The starting design was a nanobody modelled against a largely helical surface of the putative mRNA interferase YoeB, from the Bacteroidota/Chlorobiota group.

The target sequence: MYEVIPTKQALEDIESFRRAGDKASLKKIYALIEELYEHPYTGTGKPEPLKDNWSGYWSRRINKKDRLIYAVEEERVIVTVVQAKEHYGDK

The starting nanobody: QLQLVESGGGLVQAGGSMRLSCAASGSIINKAMGWHRQAPGKQRELVAAIISGFTDYDDSVKGRFTISRDNTKNTVYLQMNSLKVEDTAVYYCARLLADDDDDDWYWGQGTQVTVSS

The two are predicted to dock like this:
Amino acid sequence: MYEVIPTKQALEDIESFRRAGDKASLKKIYALIEELYEHPYTGTGKPEPLKDNWSGYWSRRINKKDRLIYAVEEERVIVTVVQAKEHYGDK
Amino acid sequence: QLQLVESGGGLVQAGGSMRLSCAASGSIINKAMGWHRQAPGKQRELVAAIISGFTDYDDSVKGRFTISRDNTKNTVYLQMNSLKVEDTAVYYCARLLADDDDDDWYWGQGTQVTVSS
């Protein structure tokens, strides 16, 4: 139903898991993306709307620390995955 | 029952090109699909994966291999260019079987790719 596309940051995050040998997180990311195509607001990884500076974005848990962050453009039927790893600092 | 049937393998000279195909018995729309390979004496390794608009490639093949899919034919492709002897392996089509707590790859029977110098 939806098209799911990555940003540059999301692709870099995914590559970092692969290079670190974190196969479990990679497989979870792929499984979450499968869900986003059909039901971006429900499913595994405890989908939650974000607040404050991330208002309008959603999250799903990848592992104990990292989350998949994405936005849904209903009028275009597009889900954009913005990042897949926690980035400390200026959030 | 899910079946993945690879084809297109064979012998090719270094520098050449080859296209692998993987026909699935069921719908692959919006499913994570990939190609893995296993060289003699080595463990099976992910070569390329595709899901929707995402692709991911092992560094050793980036820029030379392209994964693609045709959802209407339930088929995944691997276009391999600029082949090297080290690309010699059995190539397996794969589909991710997702679970809440455990995810794993389901593989086809494999197709041999042999790159001669």

All structures and binding outcomes here are predictions, with no experimental measurements behind them. Residues are numbered sequentially along each chain, not by an antibody scheme.

All three of the binder's recognition loops, the CDRs, met around target Tyr30. CDR1 also reached target Glu34 and Tyr37, CDR2 covered a hydrophobic patch around target Pro6 and Ile33, and CDR3 lay along target Lys27 and Ala31. Binder Asp56, Asp59 and Lys62 formed salt bridges with a charged cluster of target Glu15, Arg18 and Arg19. This was the initial working design, to be edited and compared against until a variant outranked it.

The first design changed phenylalanine 54 to isoleucine and tryptophan 105 to threonine. In CDR2, Phe54 had covered target Val4, Ile5, Pro6, Ile14, Ile33 and Val81, while Trp105 in CDR3 had leaned on target Tyr30. With both edits applied, predicted binding was reduced. No reliable pose emerged. Shrinking two aromatic side chains may have cost buried surface, but their effects could not be separated.

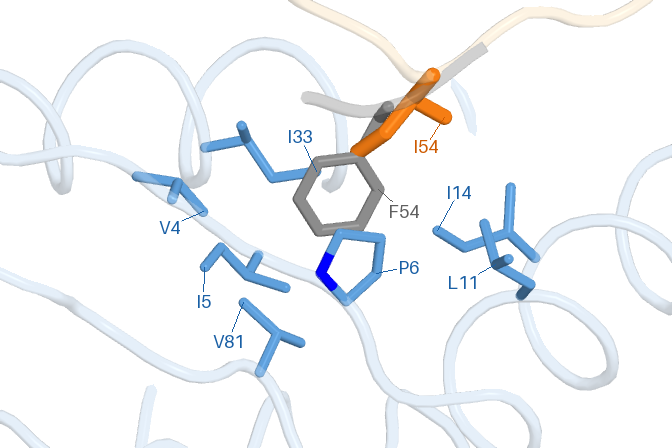
Phenylalanine 54 (gray) to isoleucine (orange), with target residues including Val4, Pro6 and Ile33 in blue. In every panel, a dashed line is a polar contact in that particular model; only those that persist from model to model count as bonds in the text.

The next design changed lysine 31 to arginine in CDR1 and aspartate 56 to phenylalanine in CDR2. Lys31 had only grazed target Glu34, whereas Asp56 had paired with target Arg18, close to the like charge of Glu15. This variant's computed affinity came out far behind the working design's. Its placement was uncertain, but phenylalanine cannot form a salt bridge, making that loss a plausible cause.

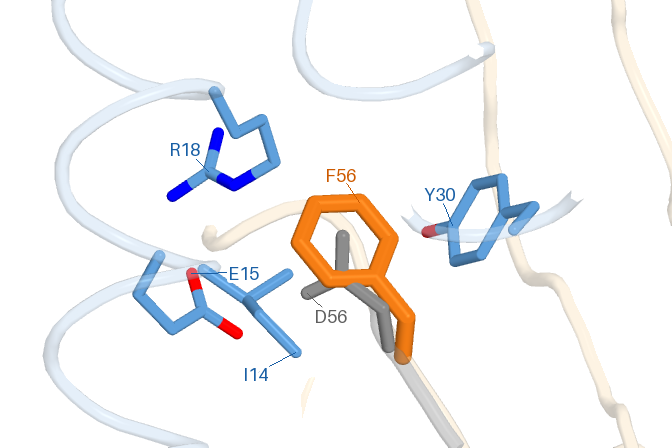
Aspartate 56 to phenylalanine, near target Glu15, Arg18 and Tyr30.

Alanine 32 to tyrosine altered a CDR1 residue that had touched target Tyr30 and hydrogen-bonded through its backbone to target Glu34. In the model, the edit appeared to leave the nanobody worse at binding. There was no dependable pose to inspect, though a backbone so near the target probably left little room for a ring.

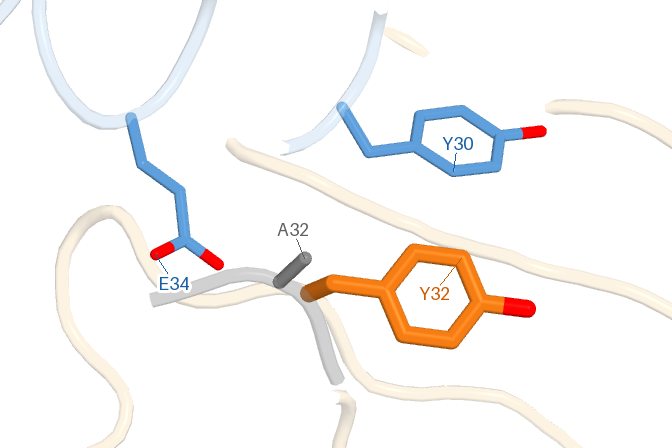
Alanine 32 to tyrosine, beside target Tyr30 and Glu34.

Also in CDR1, asparagine 30 to isoleucine replaced a side chain resting on target Tyr37. With this edit, expected binding fell sharply. The complex could not be modelled with confidence. The residues are similar in size, so the site may have needed the polar amide or disfavored branching next to the backbone.

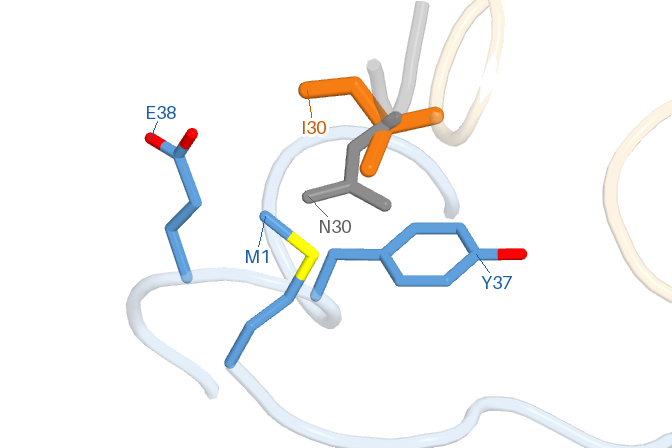
Asparagine 30 to isoleucine, with target Met1, Tyr37 and Glu38.

In CDR3, aspartate 100 to phenylalanine was paired with aspartate 104 to serine. Asp100 had brushed target Thr44, and Asp104 had formed a salt bridge with target Lys27. Predicted affinity came out about even, and the edits were not kept. Neither new residue held a steady contact, and binder Leu96 and Asp103 lost some of theirs. However, binder Ile29 met target Tyr37, binder Arg95 paired with target Glu34, and binder Leu97 reached target Lys27, perhaps offsetting the losses.

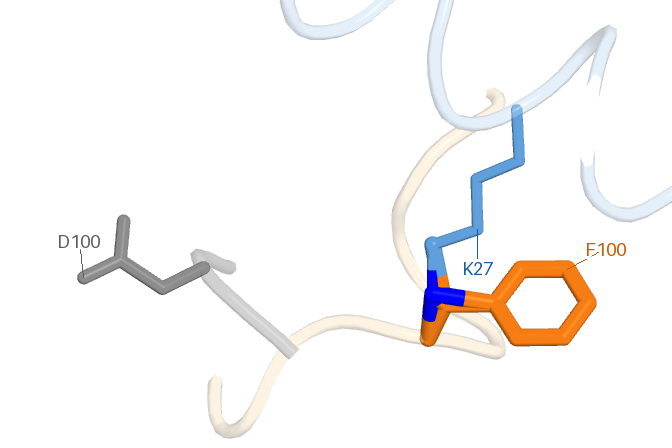
Aspartate 100 to phenylalanine, with target Lys27 and the old binder overlaid on the new pose.

Another design combined phenylalanine 54 to leucine with tyrosine 57 to tryptophan. Phe54 had occupied the hydrophobic patch, and the backbone of Tyr57 had hydrogen-bonded to target Arg18. The pair appeared to weaken modelled binding. No trustworthy pose resulted, and either change in shape could have disturbed the fit of CDR2.

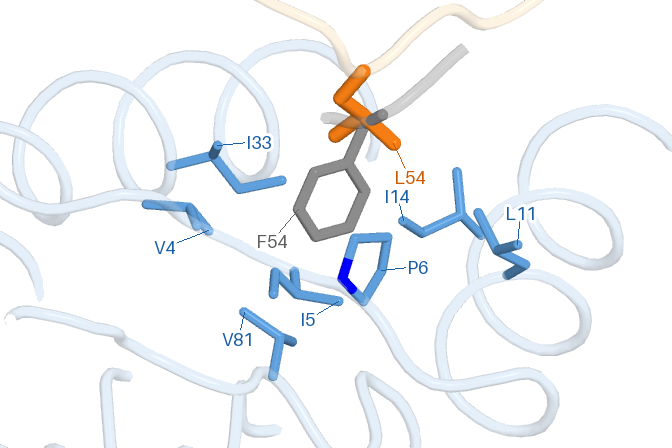
Phenylalanine 54 to leucine, among target Val4, Pro6, Ile14 and Ile33.

Alanine 98 to phenylalanine enlarged a CDR3 residue that had sat against target Ala31. With it in place, binding was predicted to decline. The new contacts were uncertain, but a gap that suited a methyl group may have been too narrow for a ring.

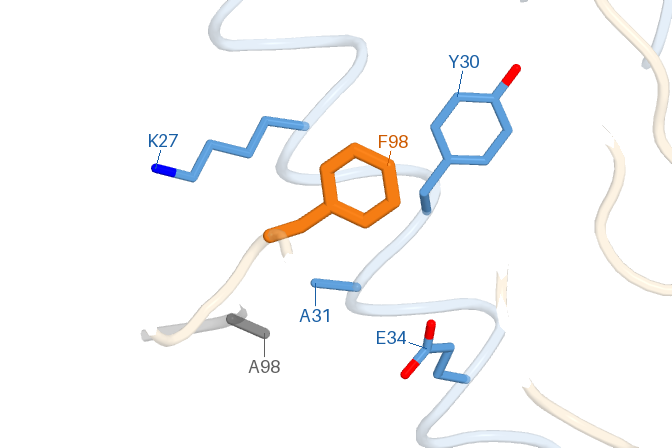
Alanine 98 to phenylalanine, near target Lys27, Tyr30, Ala31 and Glu34.

Asparagine 30 to isoleucine then returned alongside isoleucine 51 to histidine. Asn30 had touched target Tyr37, and Ile51 in CDR2 had nestled against target Tyr30, Ile33 and Glu34. Computed affinity trailed the working design's by a wide margin, with no convincing pose. Because the edit at 30 had been very costly alone, this said little about histidine.

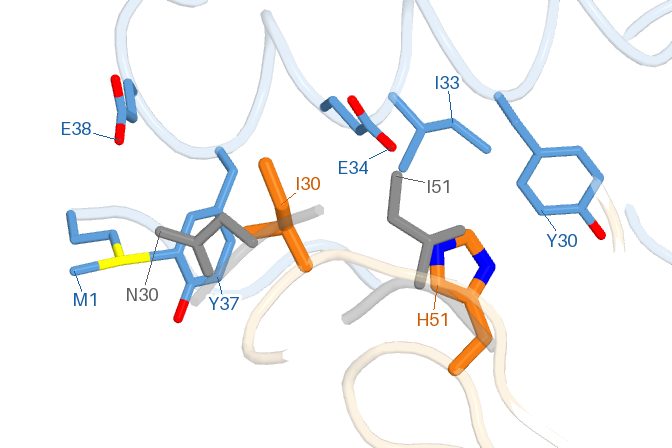
Isoleucine 51 to histidine and asparagine 30 to isoleucine, with target Tyr30, Ile33, Glu34 and Tyr37.

Phenylalanine 54 to isoleucine was next combined with aspartate 103 to valine. Phe54 had spanned the hydrophobic patch, while Asp103 in CDR3 had lain against target Lys27 and made a backbone hydrogen bond to it. In the model, these edits left the nanobody better at binding, and both entered the working design. Ile54 kept a smaller footprint, on target Pro6 and Ile33. Val103 lost the hydrogen bond but touched both target Lys27 and Ala31, and binder Trp105 also reached that lysine. Valine plausibly suited the alanine and the lysine's hydrocarbon stem, although neither edit was tested alone. The result also cast suspicion on the tryptophan edit in the first design.

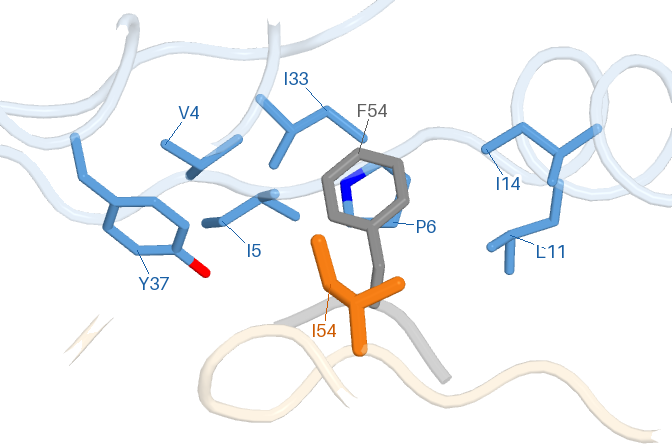
Phenylalanine 54 to isoleucine, with target Val4, Pro6, Ile33 and Tyr37.

Leucine 96 to tyrosine altered a CDR3 residue tucked among target Lys27, Tyr30 and Ala31. With this edit, predicted binding was greatly reduced. The binder could not be placed reliably, possibly because the longer, rigid side chain crowded the helix.

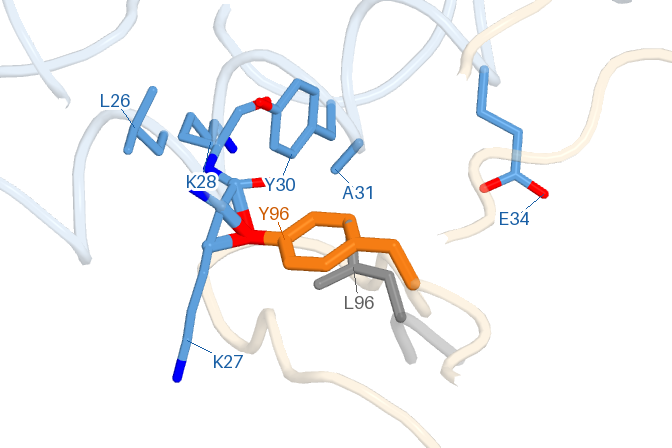
Leucine 96 to tyrosine, beside target Lys27, Tyr30 and Ala31.

Serine 52 to glutamate changed a CDR2 residue that had originally hydrogen-bonded to the backbone of target Val4 but by now rested on target Tyr37. The variant's computed affinity came out far ahead, and it became the working design. Glu52 still lay on that tyrosine, binder Asn30 gained contact with target Met1, and binder Lys62 sat near the like charge of target Arg18. A longer side chain may have covered the ring better, but these contacts did not explain so large a gain.

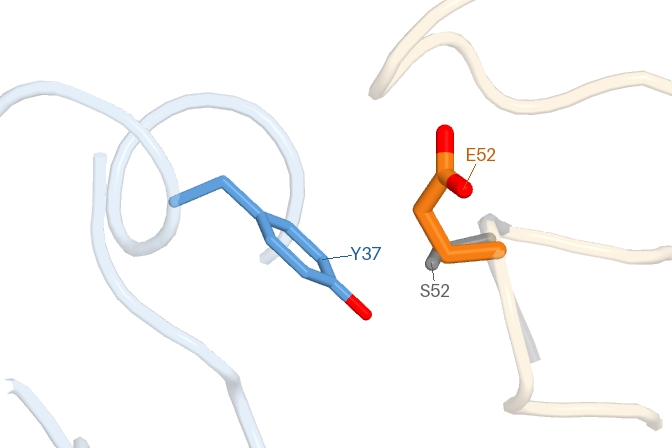
Serine 52 to glutamate, beside target Tyr37.

The following design changed glutamate 52 to leucine and tryptophan 105 to aspartate. Glu52 had touched target Tyr37, and Trp105 had covered target Lys27 and Tyr30. Together they appeared to make modelled binding much worse, leaving no credible pose. Removing either the favored glutamate or the broad indole surface could have been responsible.

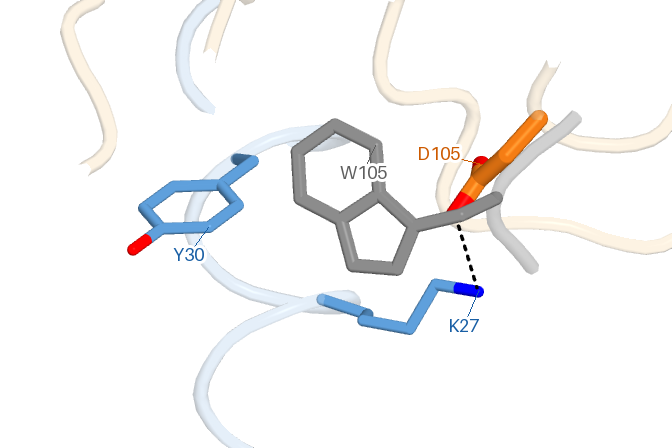
Tryptophan 105 to aspartate, with target Lys27 and Tyr30.

Isoleucine 54 to valine came with aspartate 56 to isoleucine. In the working design, Ile54 touched target Val4 and Pro6, while Asp56 paired with target Arg18 and hydrogen-bonded to target Tyr30. With both applied, expected binding dropped steeply. The pose was unresolved, but isoleucine could supply neither polar interaction, and the shorter valine may have added to the cost.

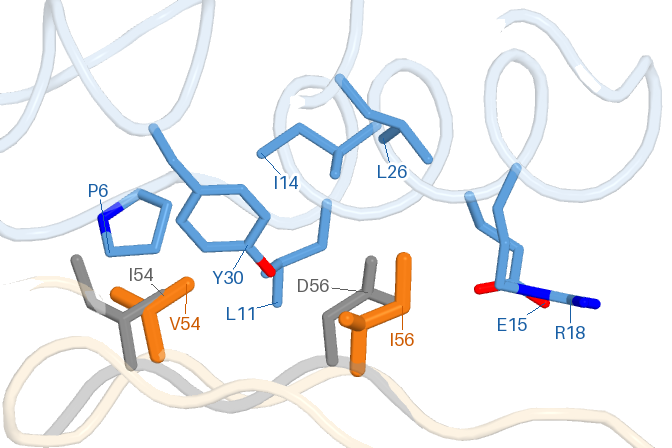
Aspartate 56 to isoleucine and isoleucine 54 to valine, near target Pro6, Glu15, Arg18 and Tyr30.

Tryptophan 105 to tyrosine exchanged the aromatic group lying on target Lys27 and Tyr30. Predicted affinity fell far behind the working design's. Tyr105 made no lasting target contact, and amid shifts elsewhere, binder Asp56 lost its hydrogen bond to target Tyr30. This single edit suggested that the site needed tryptophan's size and shape, beyond mere aromatic character.

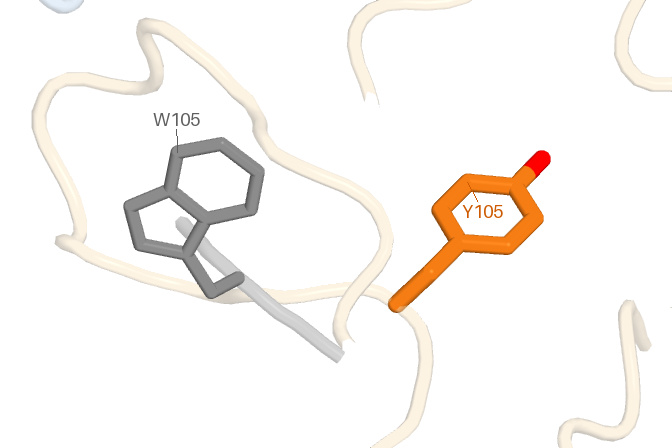
Tryptophan 105 to tyrosine, with the old binder overlaid on the new pose and no target residue near enough to draw.

Isoleucine 54 to leucine was tried with valine 103 to leucine. Ile54 had contacted target Val4 and Pro6, and Val103 had contacted target Lys27 and Ala31. In the model, the pair left the nanobody a poorer binder. Leu54 traded target Val4 for Ile33, while Leu103 added target Lys28 and a backbone hydrogen bond to target Lys27. Contacts were gained elsewhere too, so they offered no clear explanation for the decline.

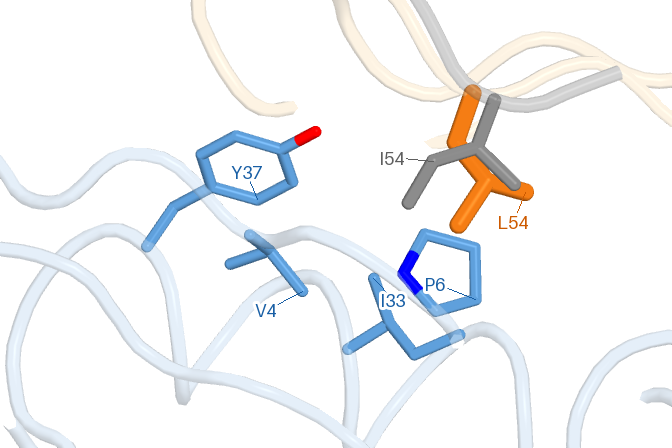
Isoleucine 54 to leucine, among target Val4, Pro6, Ile33 and Tyr37.

Aspartate 56 to asparagine was combined with valine 103 to alanine. Asp56 had engaged target Arg18 and Tyr30, and Val103 had bridged target Lys27 and Ala31. With these edits, computed binding was much reduced. Asn56 kept only a hydrogen bond to target Arg18, and Ala103 no longer reached target Ala31. The lost charge, the thinner packing or both probably outweighed any relief of repulsion from target Glu15.

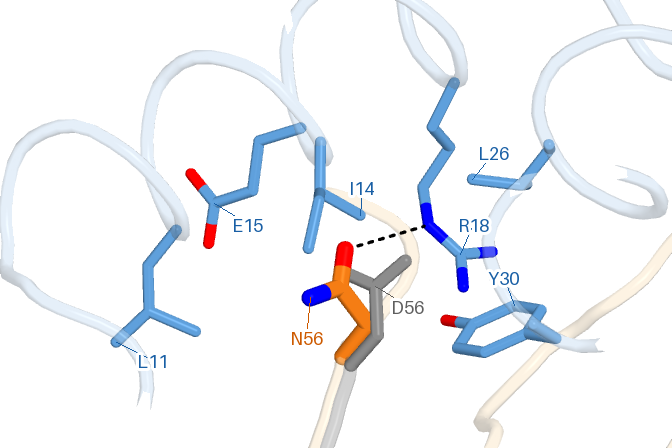
Aspartate 56 to asparagine, near target Glu15, Arg18 and Tyr30.

The best design overall carried serine 52 to glutamate, phenylalanine 54 to isoleucine and aspartate 103 to valine. Its interface was modelled with confidence, and it was predicted to bind far better than the start.

Its sequence: QLQLVESGGGLVQAGGSMRLSCAASGSIINKAMGWHRQAPGKQRELVAAIIEGITDYDDSVKGRFTISRDNTKNTVYLQMNSLKVEDTAVYYCARLLADDDDVDWYWGQGTQVTVSS

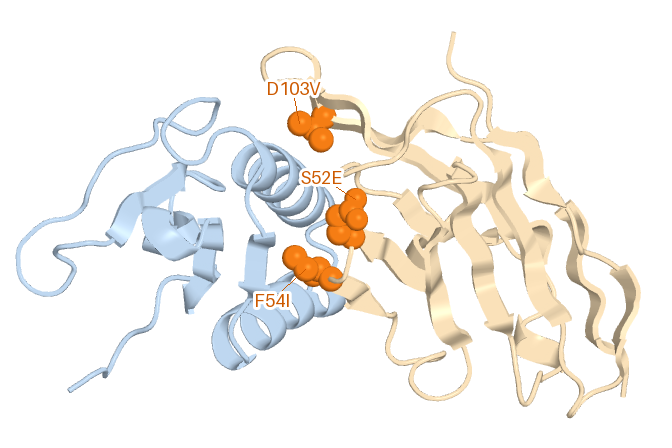
The whole final complex, with the target pale blue, the binder pale orange and the side chains that differ from the start as orange spheres.

For this target, the predictions favored a closely fitted, nonpolar surface against the helix around target Lys27, Tyr30 and Ala31, supplied by binder Ile51, Leu96, Val103 and Trp105. Beside target Tyr37 they favored the binder's polar Asn30 and Glu52, and over target Val4 and Pro6 an isoleucine at binder position 54 sufficed. They also favored keeping binder Asp56 opposite target Arg18, within a charged network completed by the unedited binder Asp59 and Lys62. The evidence for binder positions 51, 54, 56 and 103 came only from paired edits and was less certain. The clearest changes to avoid were aromatic rings at binder positions 32, 96 and 98, isoleucine at 30, and a smaller side chain in place of Trp105.